A cysteine sat at the first turn of a helix in the target, an HMA domain-containing protein from Edaphobacter, with a second cysteine in the loop just before it. Everything said here about structure and binding came from computed predictions, not measurements.

Target: MIRRTFLQLLTLAGAGSLTTGCTEAKAQTITYKIKGFSCVTCAAGLDVMLRRNKGILRSHSTYPEATTTIEYEPKVITPATIQSLIAEMGFTAQQQPPTNS

Starting binder: HSRIIRKMMIIFDEFIDILKEMIKKGMDEFKEMADLLEEVKRRKRPEEMMEFMRMMRFYAKEMLDEVDDEEMRRKIMMAIDEMEDVIREYS

A model of the two together, with the target as the first chain:
């Protein structure tokens, strides 16, 4: 559920022109190889945990490839923080080349 | 070995109940994790349950920042202690 309780009085932020802020903020994508995945459900669990964090827009983990691709806002959260979160959950994240290639 | 699975099942049940209480209070964000835990519990695979034990511990510690209810906080802290015991014993 979107948090609309107290702030839906006027507008959703960026309702008419979401692209303006997104263009300047530039969401970025990073891909990690994850050590410690043993099942597809574990990949889903990691995605749920990562999406709880501000600045993470999307998280897509796959098994058995053990790869997690994260779309995030660099002004809000950093790759170092993301790697720390993954480590605290008992996994190990190793950065891989961008998937743009 | 069946003893550790049974112990983990108890912890899963306990934590799922906590999540369901939060969902009843309108915190729908806990639904995804509750659904995942139900599936993991149903499959009863020890390696999968152990991996989720570490994730549940982290998740439960984060919940303490969001929960003000004293009784609920106590239930969460007890679950964390049980999770840590299992993790220490079988890590």
């Amino acid at each position: 559920m979107i948090r609309r309780t107290f702030l839906q009085l006027l507008t959703l932020a960026g309702a008419g022109s979401l692209t303006t802020g997104c263009t300047e903020a530039k969401a970025q994508t990073i891909t990690y190889k994850i050590k410690g995945f043993s099942c597809v459900t574990c990949a889903a669990g990691l995605d749920v945990m990562l999406r709880r964090n501000k600045g993470i827009l999307r998280s897509h983990s796959t098994y058995p490839e053990a790869t997690t691709t994260i779309e995030y806002e660099p002004k809000v959260i950093t790759p170092a923080t993301i790697q720390s979160l993954i480590a605290e959950m008992g996994f190990t994240a190793q950065q891989q080349p961008p998937t743009n290639s | 070995h069946s003893r550790i699975i049974r112990k983990m099942m108890i912890i899963f049940d306990e934590f799922i109940d906590i999540l369901k209480e939060m969902i009843k209070k309108g915190m729908d964000e806990f639904k995804e994790m509750a659904d995942l835990l139900e599936e993991v519990k149903r499959r009863k695979r020890p390696e999968e349950m152990m991996e989720f034990m570490r994730m549940m511990r982290f998740y439960a510690k984060e919940m303490l920042d969001e929960v003000d209810d004293e009784e609920m906080r106590r239930k969460i802290m007890m679950a964390i202690d049980e999770m840590e015991d299992v993790i220490r014993e079988y890590s």

The binder's helices 2 and 3 covered a site running from the target's Ser38, Cys39 and Cys42, across nonpolar Met49, Met89 and Phe91, to Arg51 and Arg52. Below, substituted residues belong to the binder and their contact partners to the target. The incumbent is the best design so far.

## Mutant 1

Predicted binding with M55F and E62L worsened. On helix 3, Phe55 added Leu46 and Met49 to methionine's contacts, but Leu62 only rested against Arg52, where glutamate had formed a salt bridge. Losing that charge pair may have outweighed the extra packing.

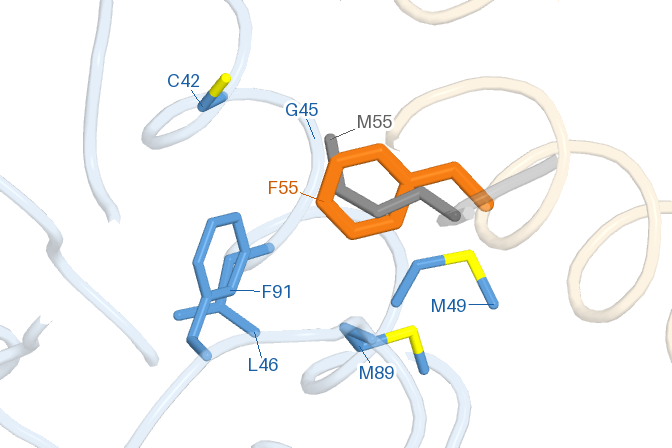
M55F near the target's Gly45, Met89 and Phe91, with the old side chain gray, the new one orange and target residues blue. In every panel, a dashed line is a polar contact in that particular model; the description keeps to bonds found in a majority of the models.

## Mutant 2

Against the incumbent, E32F and E62D sharply lowered predicted affinity. Glu32, on helix 2, had touched Val48 and paired with Arg51, while Glu62 had paired with Arg52. The mutant could not be placed reliably, perhaps because both salt bridges were disturbed.

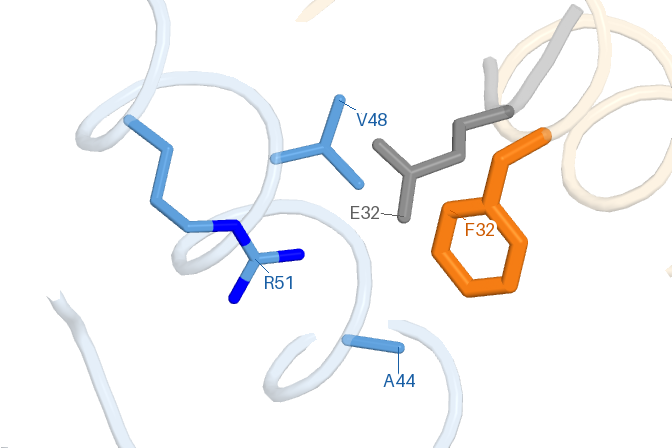
E32F beside the target's Ala44, Val48 and Arg51.

## Mutant 3

The sequence containing E47R and M55I was predicted to bind more tightly and became the incumbent. Position 47, on helix 3, only grazed Ser38 either way. Ile55 kept methionine's contacts with Gly45, Met89 and Phe91 and added Cys42, so its compact, branched shape was the likelier benefit. The binder's Glu48 lost a hydrogen bond to Thr41.

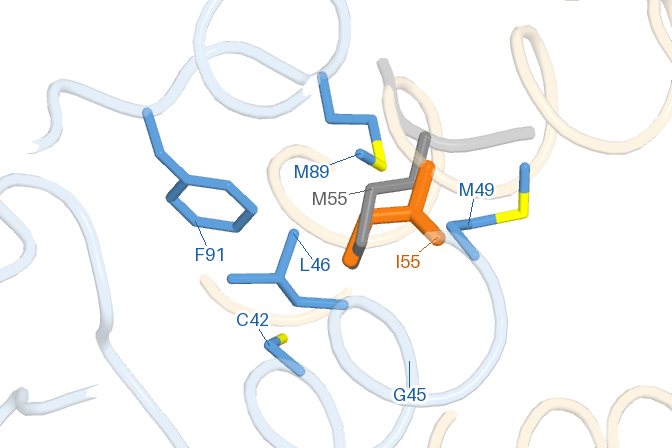
M55I among the target's Cys42, Gly45, Met89 and Phe91.

## Mutant 4

Modelled binding with F30Y, E62N and E66D improved, and all three were carried forward. Tyr30, on helix 2, newly brushed Arg52. On helix 3, Asn62 stayed against Met49 and exchanged its salt bridge to Arg52 for a hydrogen bond, while Asp66 kept its own bridge. One acid plus a neutral polar partner apparently sufficed for this arginine.

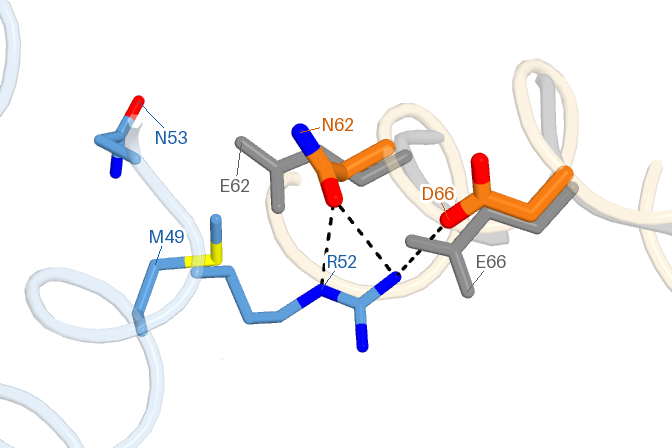
E62N and E66D near the target's Met49 and Arg52.

## Mutant 5

Relative to the incumbent, F52Q and R54T greatly reduced computed affinity. On helix 3, Phe52 had covered Thr41, Cys42 and Gly45, whereas glutamine offered only a hydrogen bond to the Thr41 backbone. Thr54 made firmer contact with Met89 than arginine had, but the binder's Ile55 left Cys42. Lost nonpolar cover probably dominated.

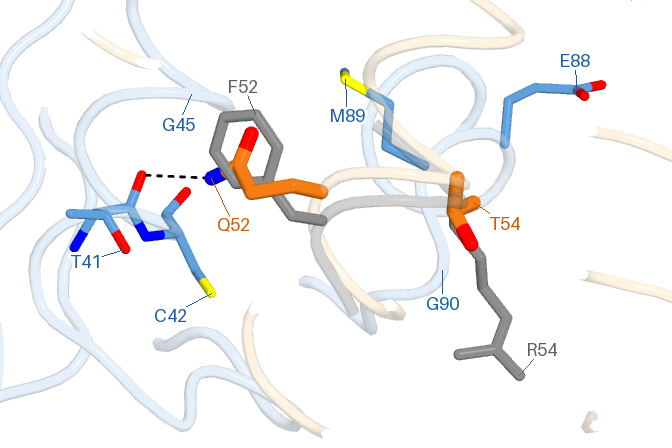
F52Q and R54T with the target's Thr41, Cys42 and Met89.

## Mutant 6

The sequence containing E32W, I55K and F58S was expected to bind far more loosely. No dependable pose emerged. The substitutions removed the acid facing Arg51, put a charge at Ile55's nonpolar site, and deleted the helix 3 ring that had lain against Met49, Leu85, Glu88 and Met89. Any could have contributed.

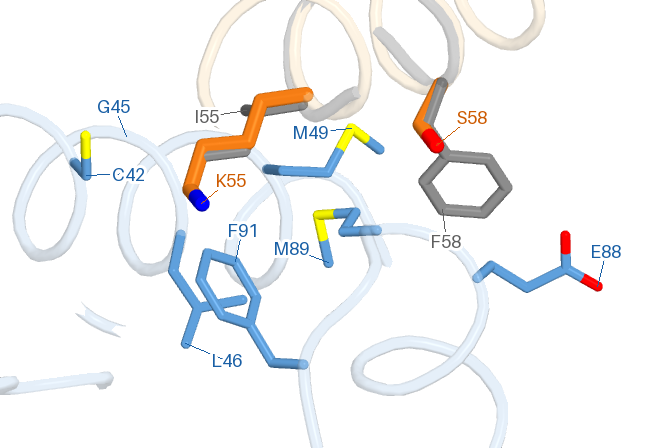
I55K and F58S, overlaid on the earlier design's pose, near the target's Met49, Met89 and Phe91.

## Mutant 7

Predicted binding with E51N, N62M and D65E, all on helix 3, worsened greatly. Glu51 had hydrogen-bonded to the side chain and backbone of Ser38 and touched Phe37, Cys42 and Phe91; asparagine merely skimmed this region. Met62 lost the hydrogen bond to Arg52, and position 65 stayed out of steady contact. Two polar anchors were gone, a plausible cause.

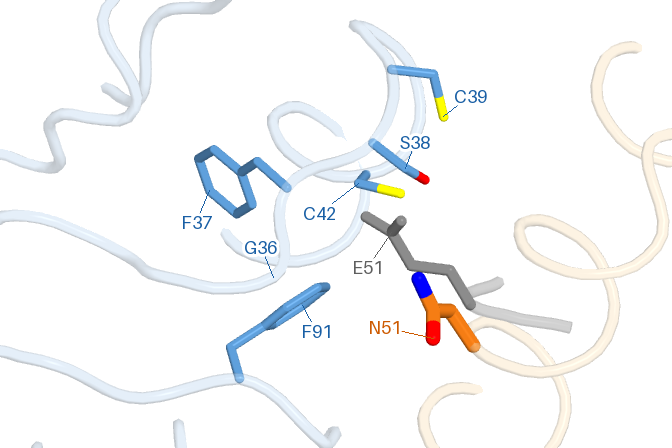
E51N beside the target's Ser38, Cys42 and Phe91.

## Mutant 8

With the incumbent as baseline, E51I and R54S lowered predicted affinity. Ile51 retained Cys42 and Phe91 but could not hydrogen-bond to Ser38, and Ser54 remained peripheral. The binder's Ile55 also slipped off Cys42 and Gly45. Nonpolar contact alone seemed insufficient at position 51.

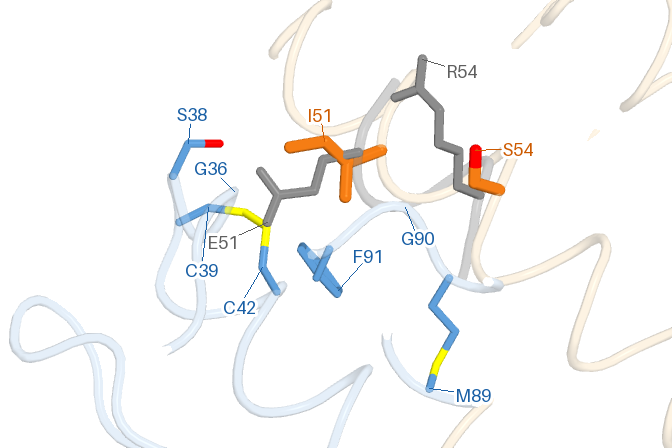
E51I and R54S near the target's Ser38, Cys42 and Met89.

## Mutant 9

The sequence containing E48I and M63D bound far more loosely in the prediction. On helix 3, Ile48 touched Cys39 as glutamate had. Asp63 formed a salt bridge with Arg52, which methionine had only grazed, while the binder's Asn62 lost its hydrogen bond there. This exchange did not readily explain so large a drop.

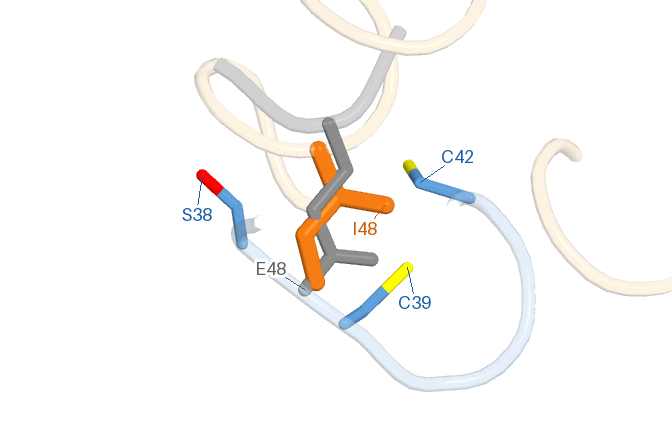
E48I beside the target's Ser38, Cys39 and Cys42.

## Mutant 10

Computed binding with F52S and F58K deteriorated sharply. Ser52 scarcely reached Cys42. Lys58 kept Met49 and Met89 and gained a salt bridge with Glu88, but lost Leu85. The new charge pair apparently could not replace two rings' worth of buried surface.

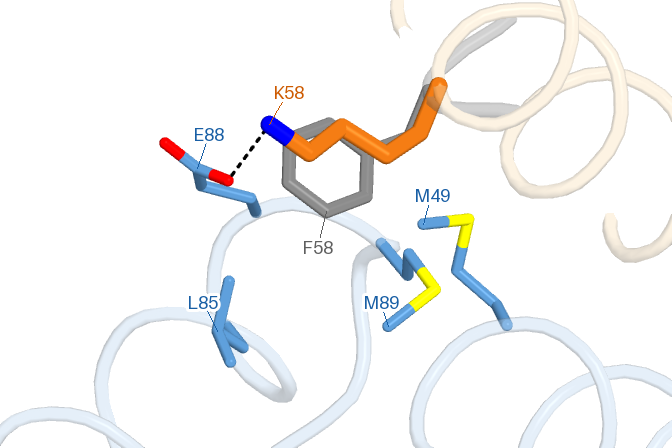
F58K with the target's Met49, Leu85, Glu88 and Met89.

## Mutant 11

Compared with the incumbent, E51L and I55L greatly lowered modelled affinity. Leu51 kept Cys42 and Phe91 but gave up the hydrogen bonds to Ser38. Leu55 gained Met49 while leaving Cys42 and Phe91, suggesting that side-chain shape mattered there even between isomers.

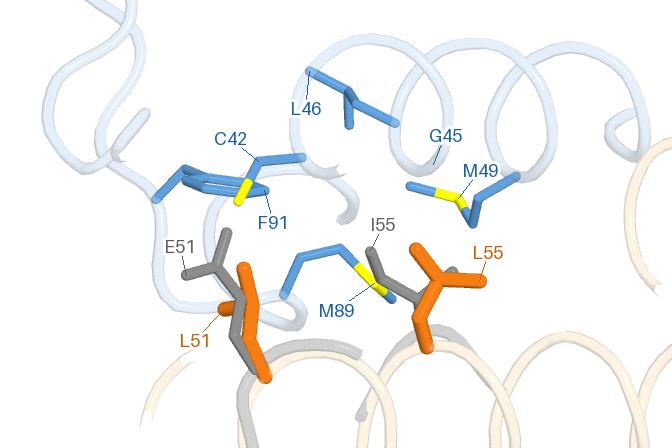
E51L and I55L, with the old binder overlaid on the new pose, near the target's Cys42, Met49 and Phe91.

## Mutant 12

The sequence containing Y30F, E32V and L36M, all on helix 2, was predicted to bind much more loosely. Met36 added Gly45 and Val48 to leucine's contacts with Thr41 and Ala44. However, Val32 lost the Arg51 salt bridge, and both Phe30 and the binder's Asn62 lost their interactions with Arg52. The weakened hold on the arginines was a likely cause.

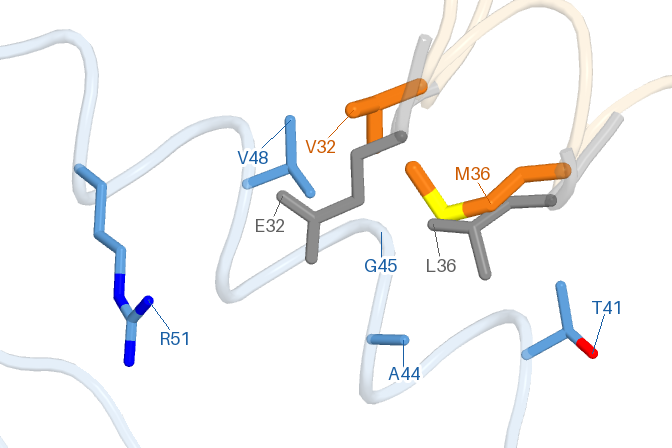
L36M and E32V near the target's Ala44, Val48 and Arg51.

## Mutant 13

Predicted binding with L37A and E51T improved, making this the incumbent. Position 37, on helix 2, had no steady contact before or after. Thr51 lost Phe37 and the backbone hydrogen bond, but still hydrogen-bonded to Ser38 and touched Cys42 and Phe91. Its hydroxyl and methyl plausibly suited this mixed surface. The binder's Tyr59 also gained a hydrogen bond to Arg52.

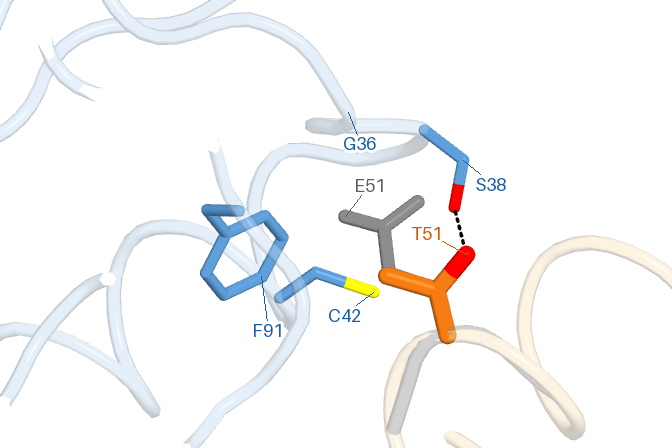
E51T, with the old binder overlaid on the new pose, beside the target's Ser38, Cys42 and Phe91.

## Mutant 14

Against the new baseline, L36G and N62T sharply reduced expected affinity. Thr62 preserved asparagine's contact with Met49 and hydrogen bond to Arg52. Suspicion therefore fell on Gly36, which abandoned Ala44, hardly reached Thr41 and may have destabilized helix 2.

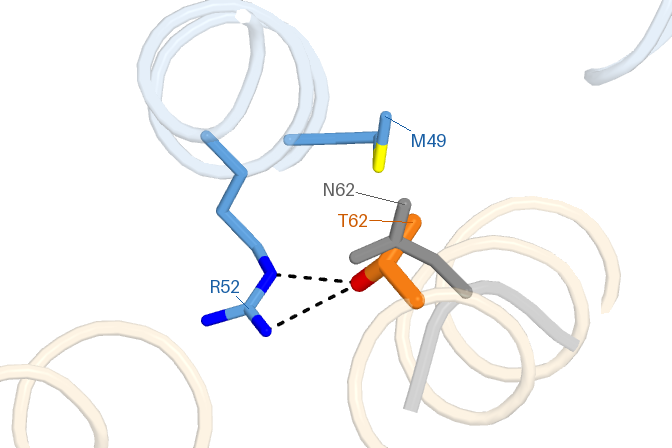
N62T beside the target's Met49 and Arg52.

## Mutant 15

The sequence containing E39N, E48I and F58I was modelled as binding more loosely. Asn39, on helix 2, turned simple contact with Thr41 into a hydrogen bond, and Ile48 still touched Cys39. Ile58 kept Met49, Glu88 and Met89 but no longer reached Leu85, hinting that the larger ring fitted better.

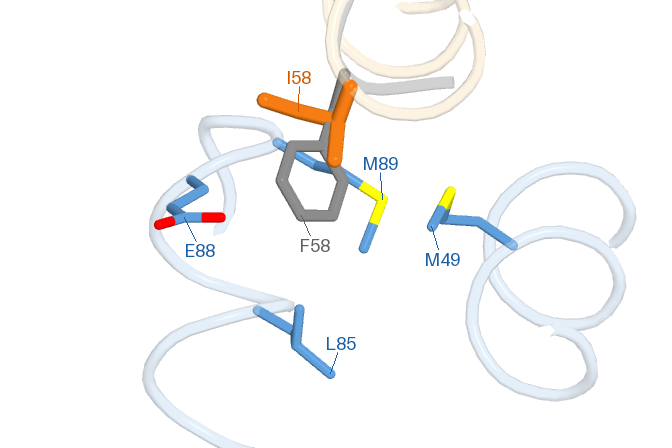
F58I among the target's Met49, Leu85, Glu88 and Met89.

## Mutant 16

Predicted binding with F58P, Y59K and D66S worsened greatly. Pro58 lost Leu85 and Met89 and risked distorting helix 3. Lys59 replaced tyrosine's hydrogen bond to Arg52 with a nearby like charge, Ser66 dropped the salt bridge, and the binder's Asn62 disengaged too. Packing and charge pairing probably both suffered.

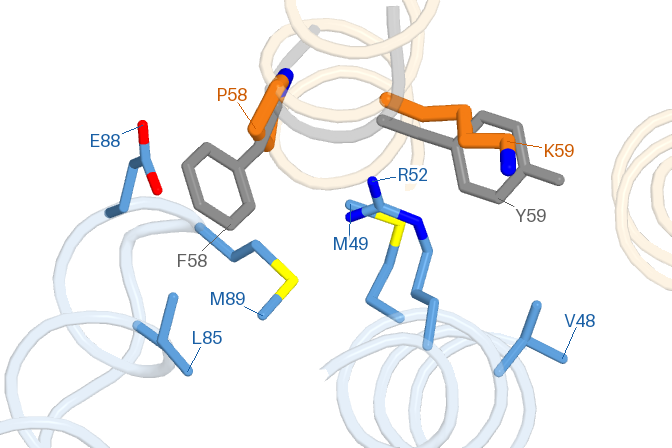
F58P and Y59K near the target's Met49, Arg52 and Met89.

## What the predictions favored

Mutant 13 was the best overall, carrying F30Y, L37A, E47R, E51T, M55I, E62N and E66D. It had a confidently modelled interface and was predicted to bind far better than the start.

Final binder: HSRIIRKMMIIFDEFIDILKEMIKKGMDEYKEMADLAEEVKRRKRPREMMTFMRIMRFYAKNMLDDVDDEEMRRKIMMAIDEMEDVIREYS

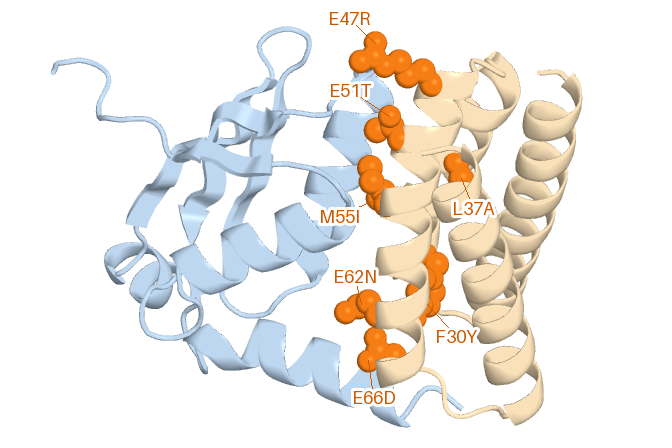
The final complex, target pale blue and binder pale orange, with side chains that differ from the start as orange spheres.

Substitutions always came in groups, so individual preferences remained inferences. The predictions favored a nonpolar center on the binder: Phe52 over the target's Thr41 and Cys42, branched Ile55 against Cys42, Gly45, Met89 and Phe91, and Phe58 spanning Met49, Leu85 and Met89. The binder's Leu36 extended this cover to the target's Ala44.

Around that center, they favored polar partners: the binder's Thr51 hydrogen-bonding to Ser38, its Glu32 pairing with Arg51, and its Tyr59, Asn62 and Asp66 surrounding Arg52.

They disfavored small or polar replacements for the binder's Phe52 and Phe58, glycine at 36, purely nonpolar side chains at 32, 51 or 62, and positive charge at 55 or beside the target's Arg52. A new salt bridge did not rescue mutants that gave up existing packing or hydrogen bonds.